User: The target is the reductase component of an actinomycete 3-hydroxy-9,10-secoandrosta-1,3,5(10)-triene-9,17-dione monooxygenase: MGNTIALADDAARRYLVRNSVSTTETERFVDPHHLRTVLAQWATGVVVVTTTRPDREPHGMTASSFTGVALTPPLVSVCLLSSGTTCREIRRNGVFAVNVLGHDHEQIGRRFAESDRAADRFALGDWDAATTGAPVLTDAVAWLDCLVTACHTAGDHTIVLGSVQDAATPRPAAPLIYHDRTFHEGTAR

The starting antibody Fv is: VH: EVQLVQSGAEVKKPGSSVKVSCKASGGTFSEYTISWVRQAPGQGLEWMGAIFLPLDTPNYAQKFQGRVTITADESTSTAYMELSSLRSEDTAVYYCARQLRRFFALGYWGQGTLVTVSS VL: NFMLTQPHSVSESPGKTVTISCTRSSGGKLTKNVQWYQQRPGSAPTTVIYEANKRPSGVPDRFSGSIDSSSNSASLTISGLKTEDEADYYCQSHNRMSVVAIFGGGTKLTVL

A model of the two together, with the target as the first chain:
Amino acid sequence: MGNTIALADDAARRYLVRNSVSTTETERFVDPHHLRTVLAQWATGVVVVTTTRPDREPHGMTASSFTGVALTPPLVSVCLLSSGTTCREIRRNGVFAVNVLGHDHEQIGRRFAESDRAADRFALGDWDAATTGAPVLTDAVAWLDCLVTACHTAGDHTIVLGSVQDAATPRPAAPLIYHDRTFHEGTAR
Amino acid sequence: EVQLVQSGAEVKKPGSSVKVSCKASGGTFSEYTISWVRQAPGQGLEWMGAIFLPLDTPNYAQKFQGRVTITADESTSTAYMELSSLRSEDTAVYYCARQLRRFFALGYWGQGTLVTVSS
Amino acid sequence: NFMLTQPHSVSESPGKTVTISCTRSSGGKLTKNVQWYQQRPGSAPTTVIYEANKRPSGVPDRFSGSIDSSSNSASLTISGLKTEDEADYYCQSHNRMSVVAIFGGGTKLTVL
Repeated sequence: MGNTIALADDAARRYLVRNSVSTTETERFVDPHHLRTVLAQWATGVVVVTTTRPDREPHGMTASSFTGVALTPPLVSVCLLSSGTTCREIRRNGVFAVNVLGHDHEQIGRRFAESDRAADRFALGDWDAATTGAPVLTDAVAWLDCLVTACHTAGDHTIVLGSVQDAATPRPAAPLIYHDRTFHEGTAR
Repeated sequence: EVQLVQSGAEVKKPGSSVKVSCKASGGTFSEYTISWVRQAPGQGLEWMGAIFLPLDTPNYAQKFQGRVTITADESTSTAYMELSSLRSEDTAVYYCARQLRRFFALGYWGQGTLVTVSS
Repeated sequence: NFMLTQPHSVSESPGKTVTISCTRSSGGKLTKNVQWYQQRPGSAPTTVIYEANKRPSGVPDRFSGSIDSSSNSASLTISGLKTEDEADYYCQSHNRMSVVAIFGGGTKLTVL
């Protein structure tokens, strides 16, 4: 669930409500507000998904829908709102990076989740270009640099599948966790 | 072991074109970036452009936009740089170089190709 | 675009230590994405430092690199100088999130 339910701002929330499926048949689909409440109980890491090409502006968004898919071949996925700028630019550019946020990156996580801001997201944090050119956060807990291998439309989201070209764990740090619509610091037991 | 072997020296007239080849061996050709860098006699290094092989997409320095074409042929593991409308100031050694896999550094360099442009 | 400024030449005696600077002009901060290349006469460049302070395999540990944020500069330091270190040295960097490589003008190191 990309920039999703877990991290949505007021605009994205109103969008989901306005576009709820009509219930001409009783109980055909679960209520979107209820689904969002249930999904909020699934604790996740927090990532920033980024994309660019040398002749284009960088784009990125905060997401909680990152999943490892396979080791052989090395595949990952992320689910992004299909109408979102970052999803469209990923499809156009053919590359993306996944930047796993640490507990001290909450401000970055919030900035890249704001639906009405794009202009200076990358002024926050230290970013470099990875092998594909995609922006990577130099002090991420981990980053994964990917080529897009497939995009699958599912409802109002797109599942983006990527082959991992390079990856790193730049520093050890407690991860940023998203649970119950709140950011937490992950700690080892 | 990664090796980059370039084509031999060339002498060209002003207004013509030159195409330099860079054959890679060792490693998987289609997984990385090949850059082209030139060095005029007695001068420093100047980046001309690169090609990202997985997407077969080139990127050029603004100075060379419109005159340089960088291509690759995966079947022969060879990258090419073509420079058109040659001038005497294009006399230089032309290097290809491969990006280090994880880093944006030029880790493996070809031996260089001298291109002399003279009337 | 930005410029990377290096001294034109430096010299030092065998066994001593030399430091070569690389200063970024206005228009942004120098990041850890800084490389150093060594070029002996008649030869292709070779990489001696990448990512500001990392050495490729085979490069002696007497080569080191650093960044000074306050002066917006990088440095290559060579200790225990040997005559074989006599070469031209180039720094190289990028703007944030850019694949466009910018080289410094180069520094000729003479080992007397």

Where do they meet?

Model: With each chain numbered sequentially, heavy CDR-H2 lies against target R53, P54, T131, T132 and L147, while CDR-H3 reaches T131, Q165 and D166. Light CDR-L3 covers a largely nonpolar target patch of P58, F122, W127 and P135. Every structure and effect here comes from a computed prediction of the interface, not from measurement.

User: What does light R96H do?

Model: It is computed to be unfavorable. In CDR-L3, R96 hydrogen bonds to the backbone of target F122 and G125. Histidine is probably too short to do the same, though this design has no reliable pose to check. The start remains the working design.

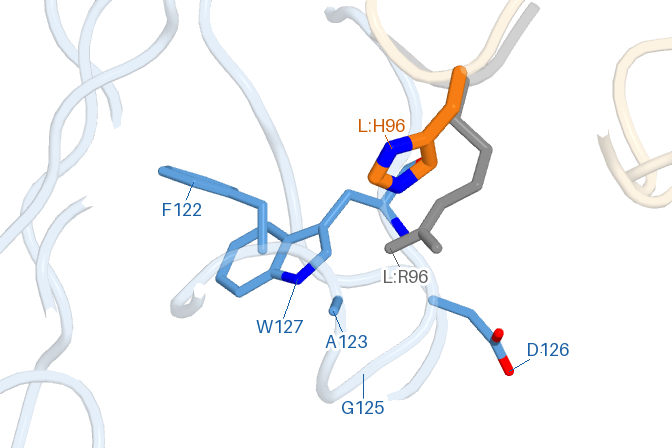
Light R96H near target F122, G125 and W127, with the old side chain gray, the new one orange and target residues blue. Only one of the repeated predictions is pictured each time, with dashes for its possible hydrogen bonds; the text follows the consensus of the predictions, so the two can differ.

User: And heavy L55Y?

Model: The computed effect is strongly unfavorable. L55 in CDR-H2 rests against target L147, pairing two aliphatic side chains. A bulky aromatic ring may not fit there, but the tyrosine's placement is uncertain.

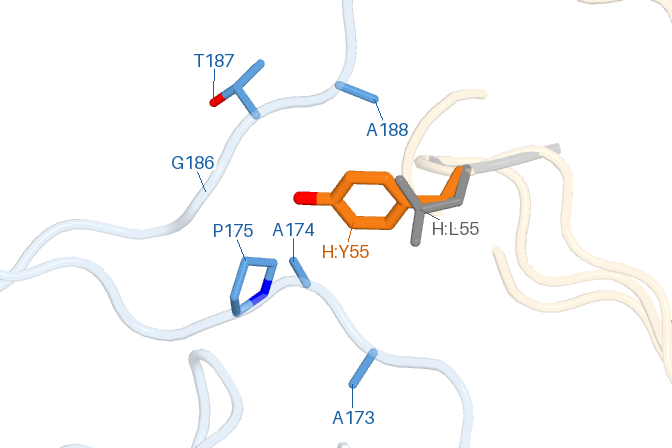
Heavy L55Y with target A173 to P175 and G186 to A188, the old binder overlaid on the new pose.

User: What about heavy L55D together with heavy R102K?

Model: This pair is computed to be strongly unfavorable. It replaces both the leucine against target L147 and the CDR-H3 arginine that forms a salt bridge with target D166. Aspartate is a poor partner for a nonpolar surface, whereas lysine keeps the positive charge, but no dependable pose emerges and the two effects cannot be separated.

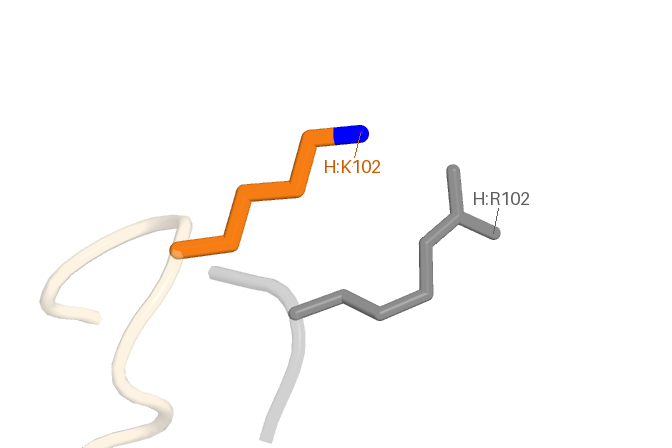
Heavy R102K, the old binder overlaid on the new pose, with no target residue close enough to draw.

User: How does light M97D fare?

Model: It comes out strongly unfavorable in the prediction. M97 in CDR-L3 nestles among target P58, F122, W127 and P135. Burying a charge among those rings would probably be costly, although the new design cannot be placed with confidence.

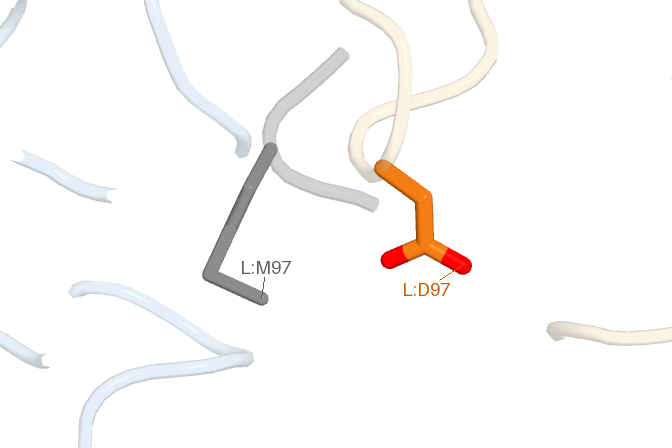
Light M97D, the old binder overlaid on the new pose, with no target residue in drawing range.

User: What happens with heavy T57R?

Model: The change is computed to be favorable and enters the working design. In CDR-H2, threonine hydrogen bonds to target R53, while arginine reaches the backbone of target N93. That bond apparently outweighs having two positive charges, heavy R57 and target R53, close together.

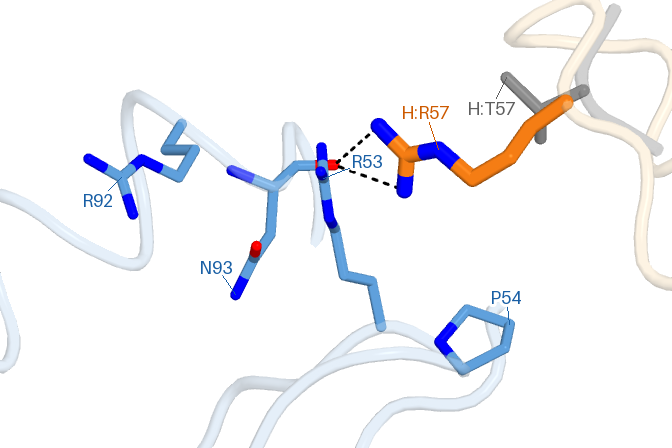
Heavy T57R with target R53, P54, R92 and N93.

User: And heavy F103H?

Model: It is computed to be neutral, so F103 stays. This CDR-H3 phenylalanine lies against target D128, whereas histidine only grazes T131. Heavy F52 and R101 also lose contact with target T131, and heavy R102 with target W143. The contacts do not explain why these losses cost so little.

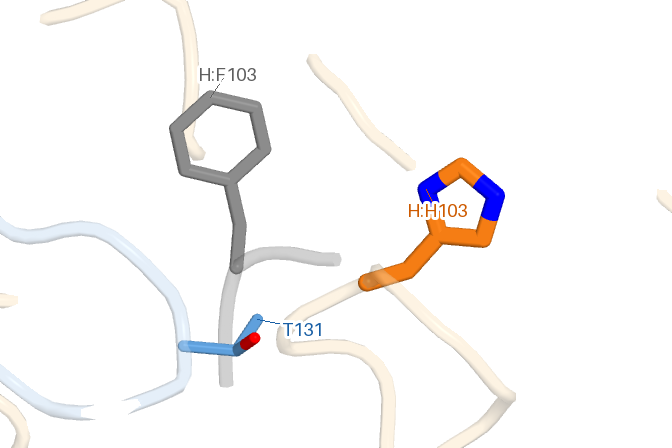
Heavy F103H with target T131, the old binder overlaid on the new pose.

User: What does heavy F52Q do?

Model: The prediction is strongly unfavorable. The F52 ring in CDR-H2 covers target T131, T132 and L147. Flexible, polar glutamine probably cannot replace that broad nonpolar face, and its own position is unresolved.

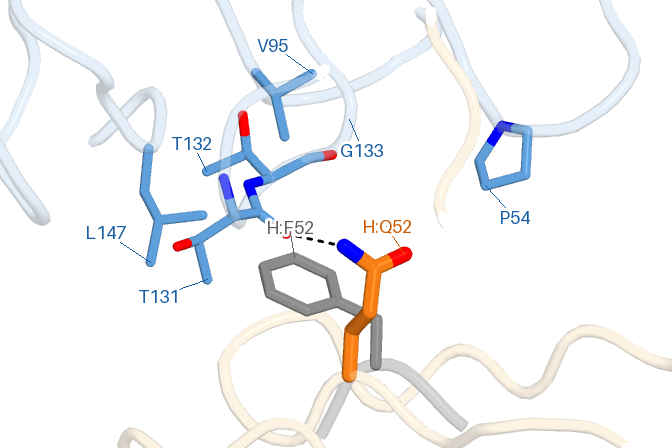
Heavy F52Q with target P54, V95, T131, T132 and L147.

User: How about light N95E?

Model: Its computed effect is neutral, and the working design is unchanged. Neither residue makes a lasting target contact from this CDR-L3 position, which may be why the added charge is tolerated.

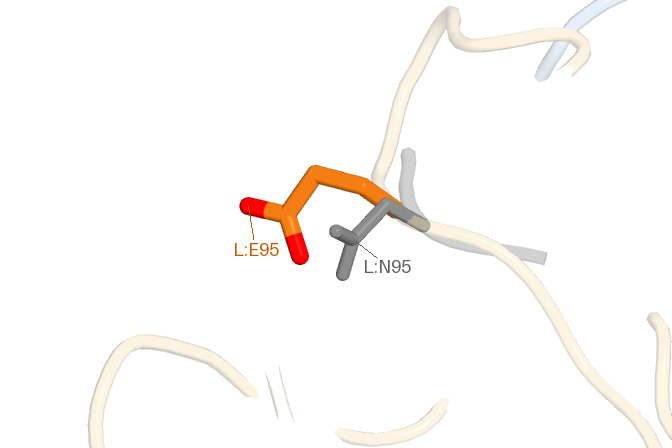
Light N95E, with no target residue near enough to show.

User: And light M97F?

Model: This is computed to be neutral, so methionine stays. Phenylalanine keeps target P58, W127 and P135 and trades F122 for A129. Light R96 gains a salt bridge to target D120 and packing against F122 but loses its G125 bond, while heavy F52 leaves target T131. The patch seems to accept another large hydrophobic side chain.

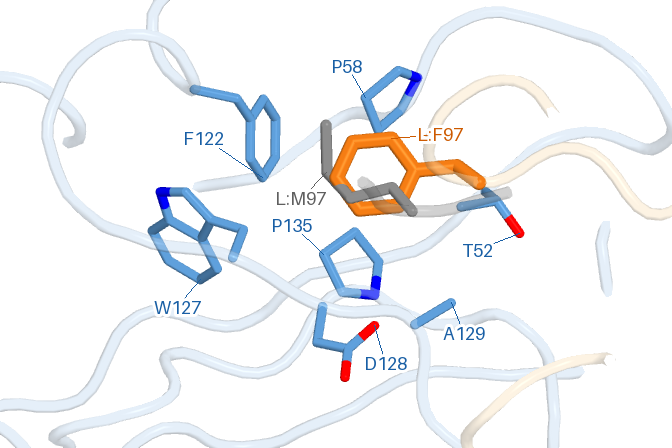
Light M97F with target P58, F122, W127, A129 and P135.

User: What comes of light V99Y?

Model: It is computed to be unfavorable. V99 in CDR-L3 touches target P54. Tyrosine keeps that contact, lies against T132 and G133, and hydrogen bonds to the backbone from T131 to G133. However, heavy L55 loses target G94 and light R96 loses target G125, so fitting the ring may displace contacts elsewhere.

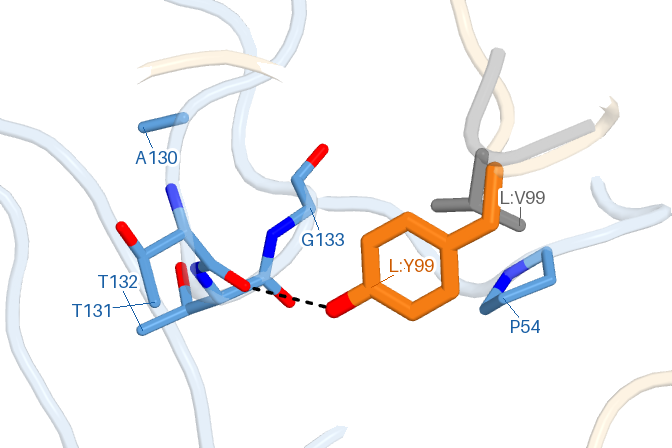
Light V99Y with target P54 and A130 to G133.

User: And heavy F52S?

Model: Serine here is computed to be strongly unfavorable. No trustworthy pose replaces the ring's packing against target T131, T132 and L147. As with glutamine, lost nonpolar surface is the likely cause.

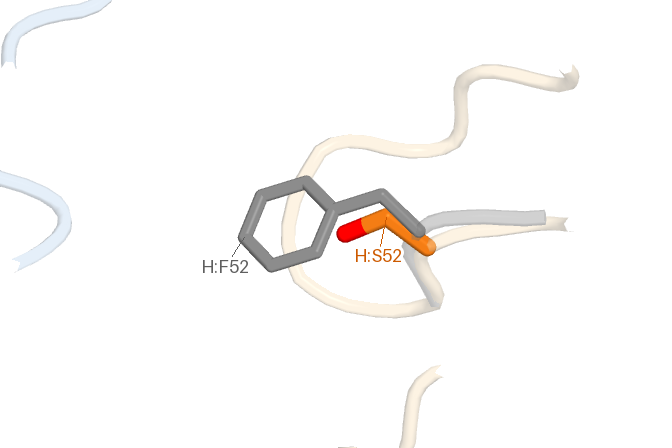
Heavy F52S, the old binder overlaid on the new pose, with no target residue close enough to draw.

User: What about light S98Y?

Model: The computed result is neutral, and the change is not kept. Serine in CDR-L3 brushes target A129, while tyrosine skims P54, D55 and R56. Light H94 gains packing and a backbone bond at target A129, perhaps offsetting light R96 losing target G125 and light M97 losing target W127 and P135.

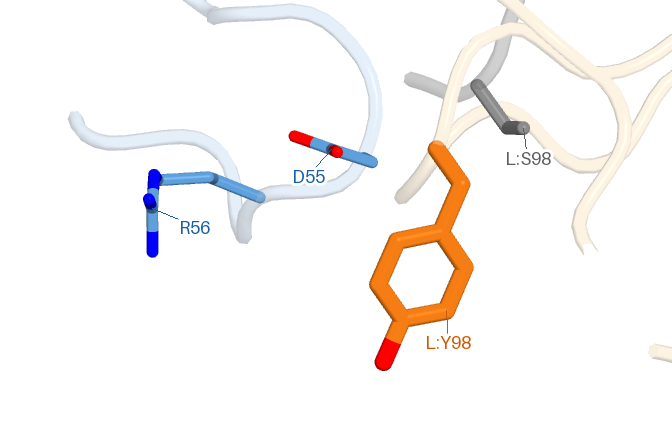
Light S98Y with target D55 and R56, the old binder overlaid on the new pose.

User: How does light V99T do?

Model: It is computed to be favorable and joins the working design. Threonine gives up valine's packing against target P54 and only lightly meets A129 and G133. Heavy F104 gains target G133, while heavy L55 loses target G94. A small polar residue may let neighboring loops settle where tyrosine does not, but the contacts offer no clear explanation.

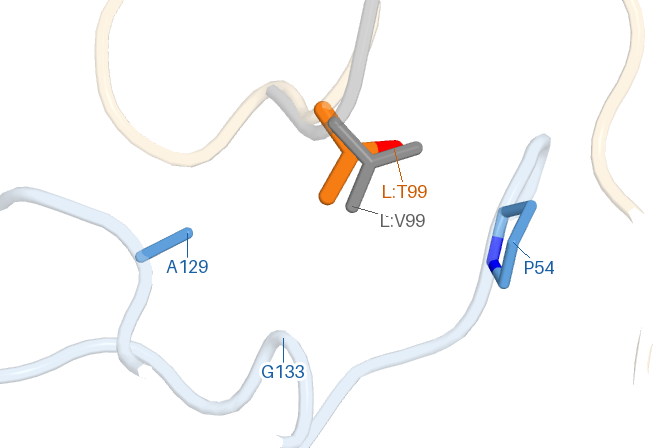
Light V99T with target P54, A129 and G133.

User: What about heavy F103G with light N95E?

Model: Together they are computed to be strongly favorable, and both are carried forward. Heavy 103 exchanges ring packing against target D128 for a backbone hydrogen bond to T131, while light E95 still has no steady partner. Heavy R57 gains target P54, heavy R102 bonds to the backbone of target Q165, and light T31 meets target D128. Heavy F52 and R101 lose target T131, and heavy R102 loses target W143.

Since N95E alone is neutral in an earlier design, glycine may be the main contributor, letting CDR-H3 bend toward the target. No design tests it alone, however.

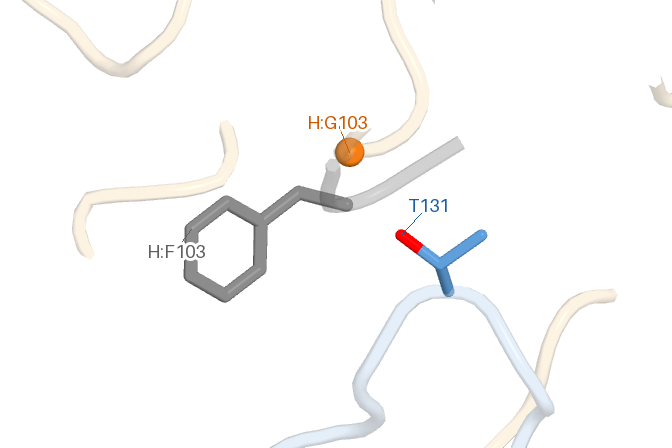
Heavy F103G with target T131, the old binder overlaid on the new pose.

User: And heavy R102T?

Model: The change is computed to be neutral, so arginine stays. Threonine still touches target D166 but loses the salt bridge and the bond to the Q165 backbone. Heavy R101 takes over that bond, which may compensate.

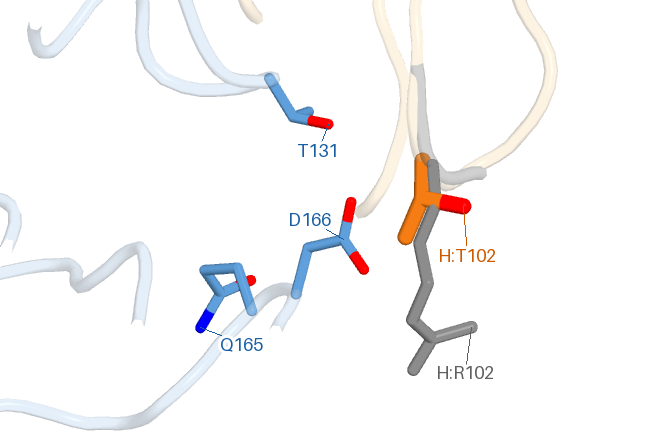
Heavy R102T with target T131, Q165 and D166.

User: What do light R96K and light M97F do together?

Model: Their computed effect is strongly unfavorable, and neither is kept. Lysine leans on target W127 instead of bonding to the F122 backbone. Phenylalanine retains target F122, W127 and P135 and adds P58. Heavy R57 loses target P54, and heavy R102 loses its bond to target Q165 and packing against D166, although heavy P54, L55 and R101 gain target L147, G94 and T131, respectively. M97F alone is neutral earlier, which points to lysine or the combination.

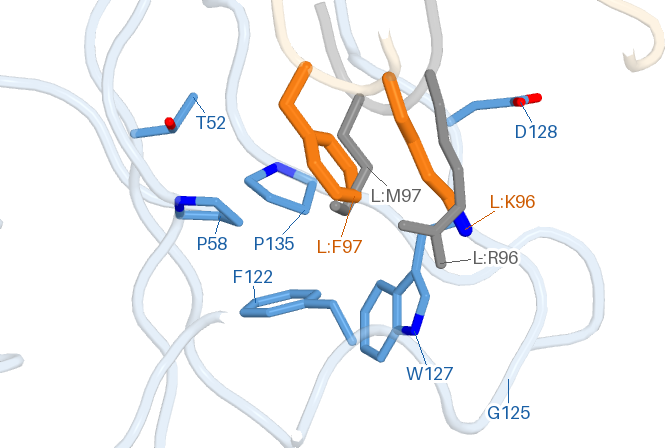
Light R96K and M97F with target P58, F122, G125, W127 and P135.

User: Which design is best overall?

Model: The one carrying heavy T57R and F103G with light N95E and V99T, computed to be far more favorable than the start, with a confidently predicted interface: VH: EVQLVQSGAEVKKPGSSVKVSCKASGGTFSEYTISWVRQAPGQGLEWMGAIFLPLDRPNYAQKFQGRVTITADESTSTAYMELSSLRSEDTAVYYCARQLRRGFALGYWGQGTLVTVSS VL: NFMLTQPHSVSESPGKTVTISCTRSSGGKLTKNVQWYQQRPGSAPTTVIYEANKRPSGVPDRFSGSIDSSSNSASLTISGLKTEDEADYYCQSHERMSTVAIFGGGTKLTVL

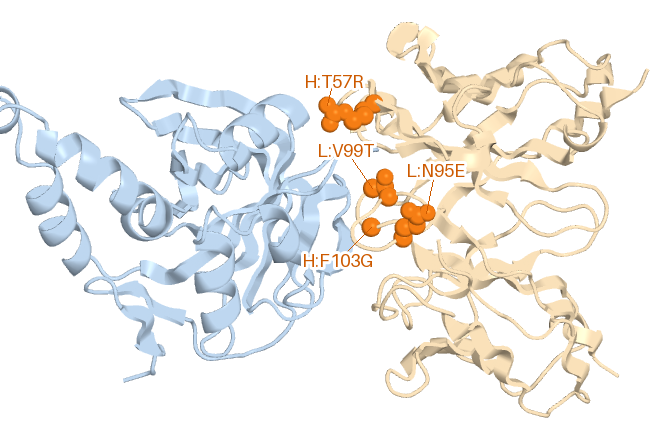
The whole final complex, target pale blue and binder pale orange, with side chains that differ from the start as orange spheres.

User: What does this target want from a binder?

Model: The predictions favor two hydrophobic anchors: phenylalanine at heavy 52 and leucine at heavy 55 against target L147, and methionine at light 97 against target F122, W127 and P135. Phenylalanine also serves at light 97 when light R96 is present.

Around these anchors, they favor hydrogen bonds to the target backbone, with arginine at light 96 reaching F122 and arginine at heavy 57 reaching N93. They also favor threonine at light 99, and glycine at heavy 103 alongside light E95. The salt bridge from heavy R102 to target D166 appears dispensable.

They disfavor polar replacements at heavy 52, tyrosine at heavy 55 or light 99, aspartate at light 97 and histidine at light 96. Aspartate at heavy 55 and lysine at light 96 are also suspect, though each appears only in a paired change.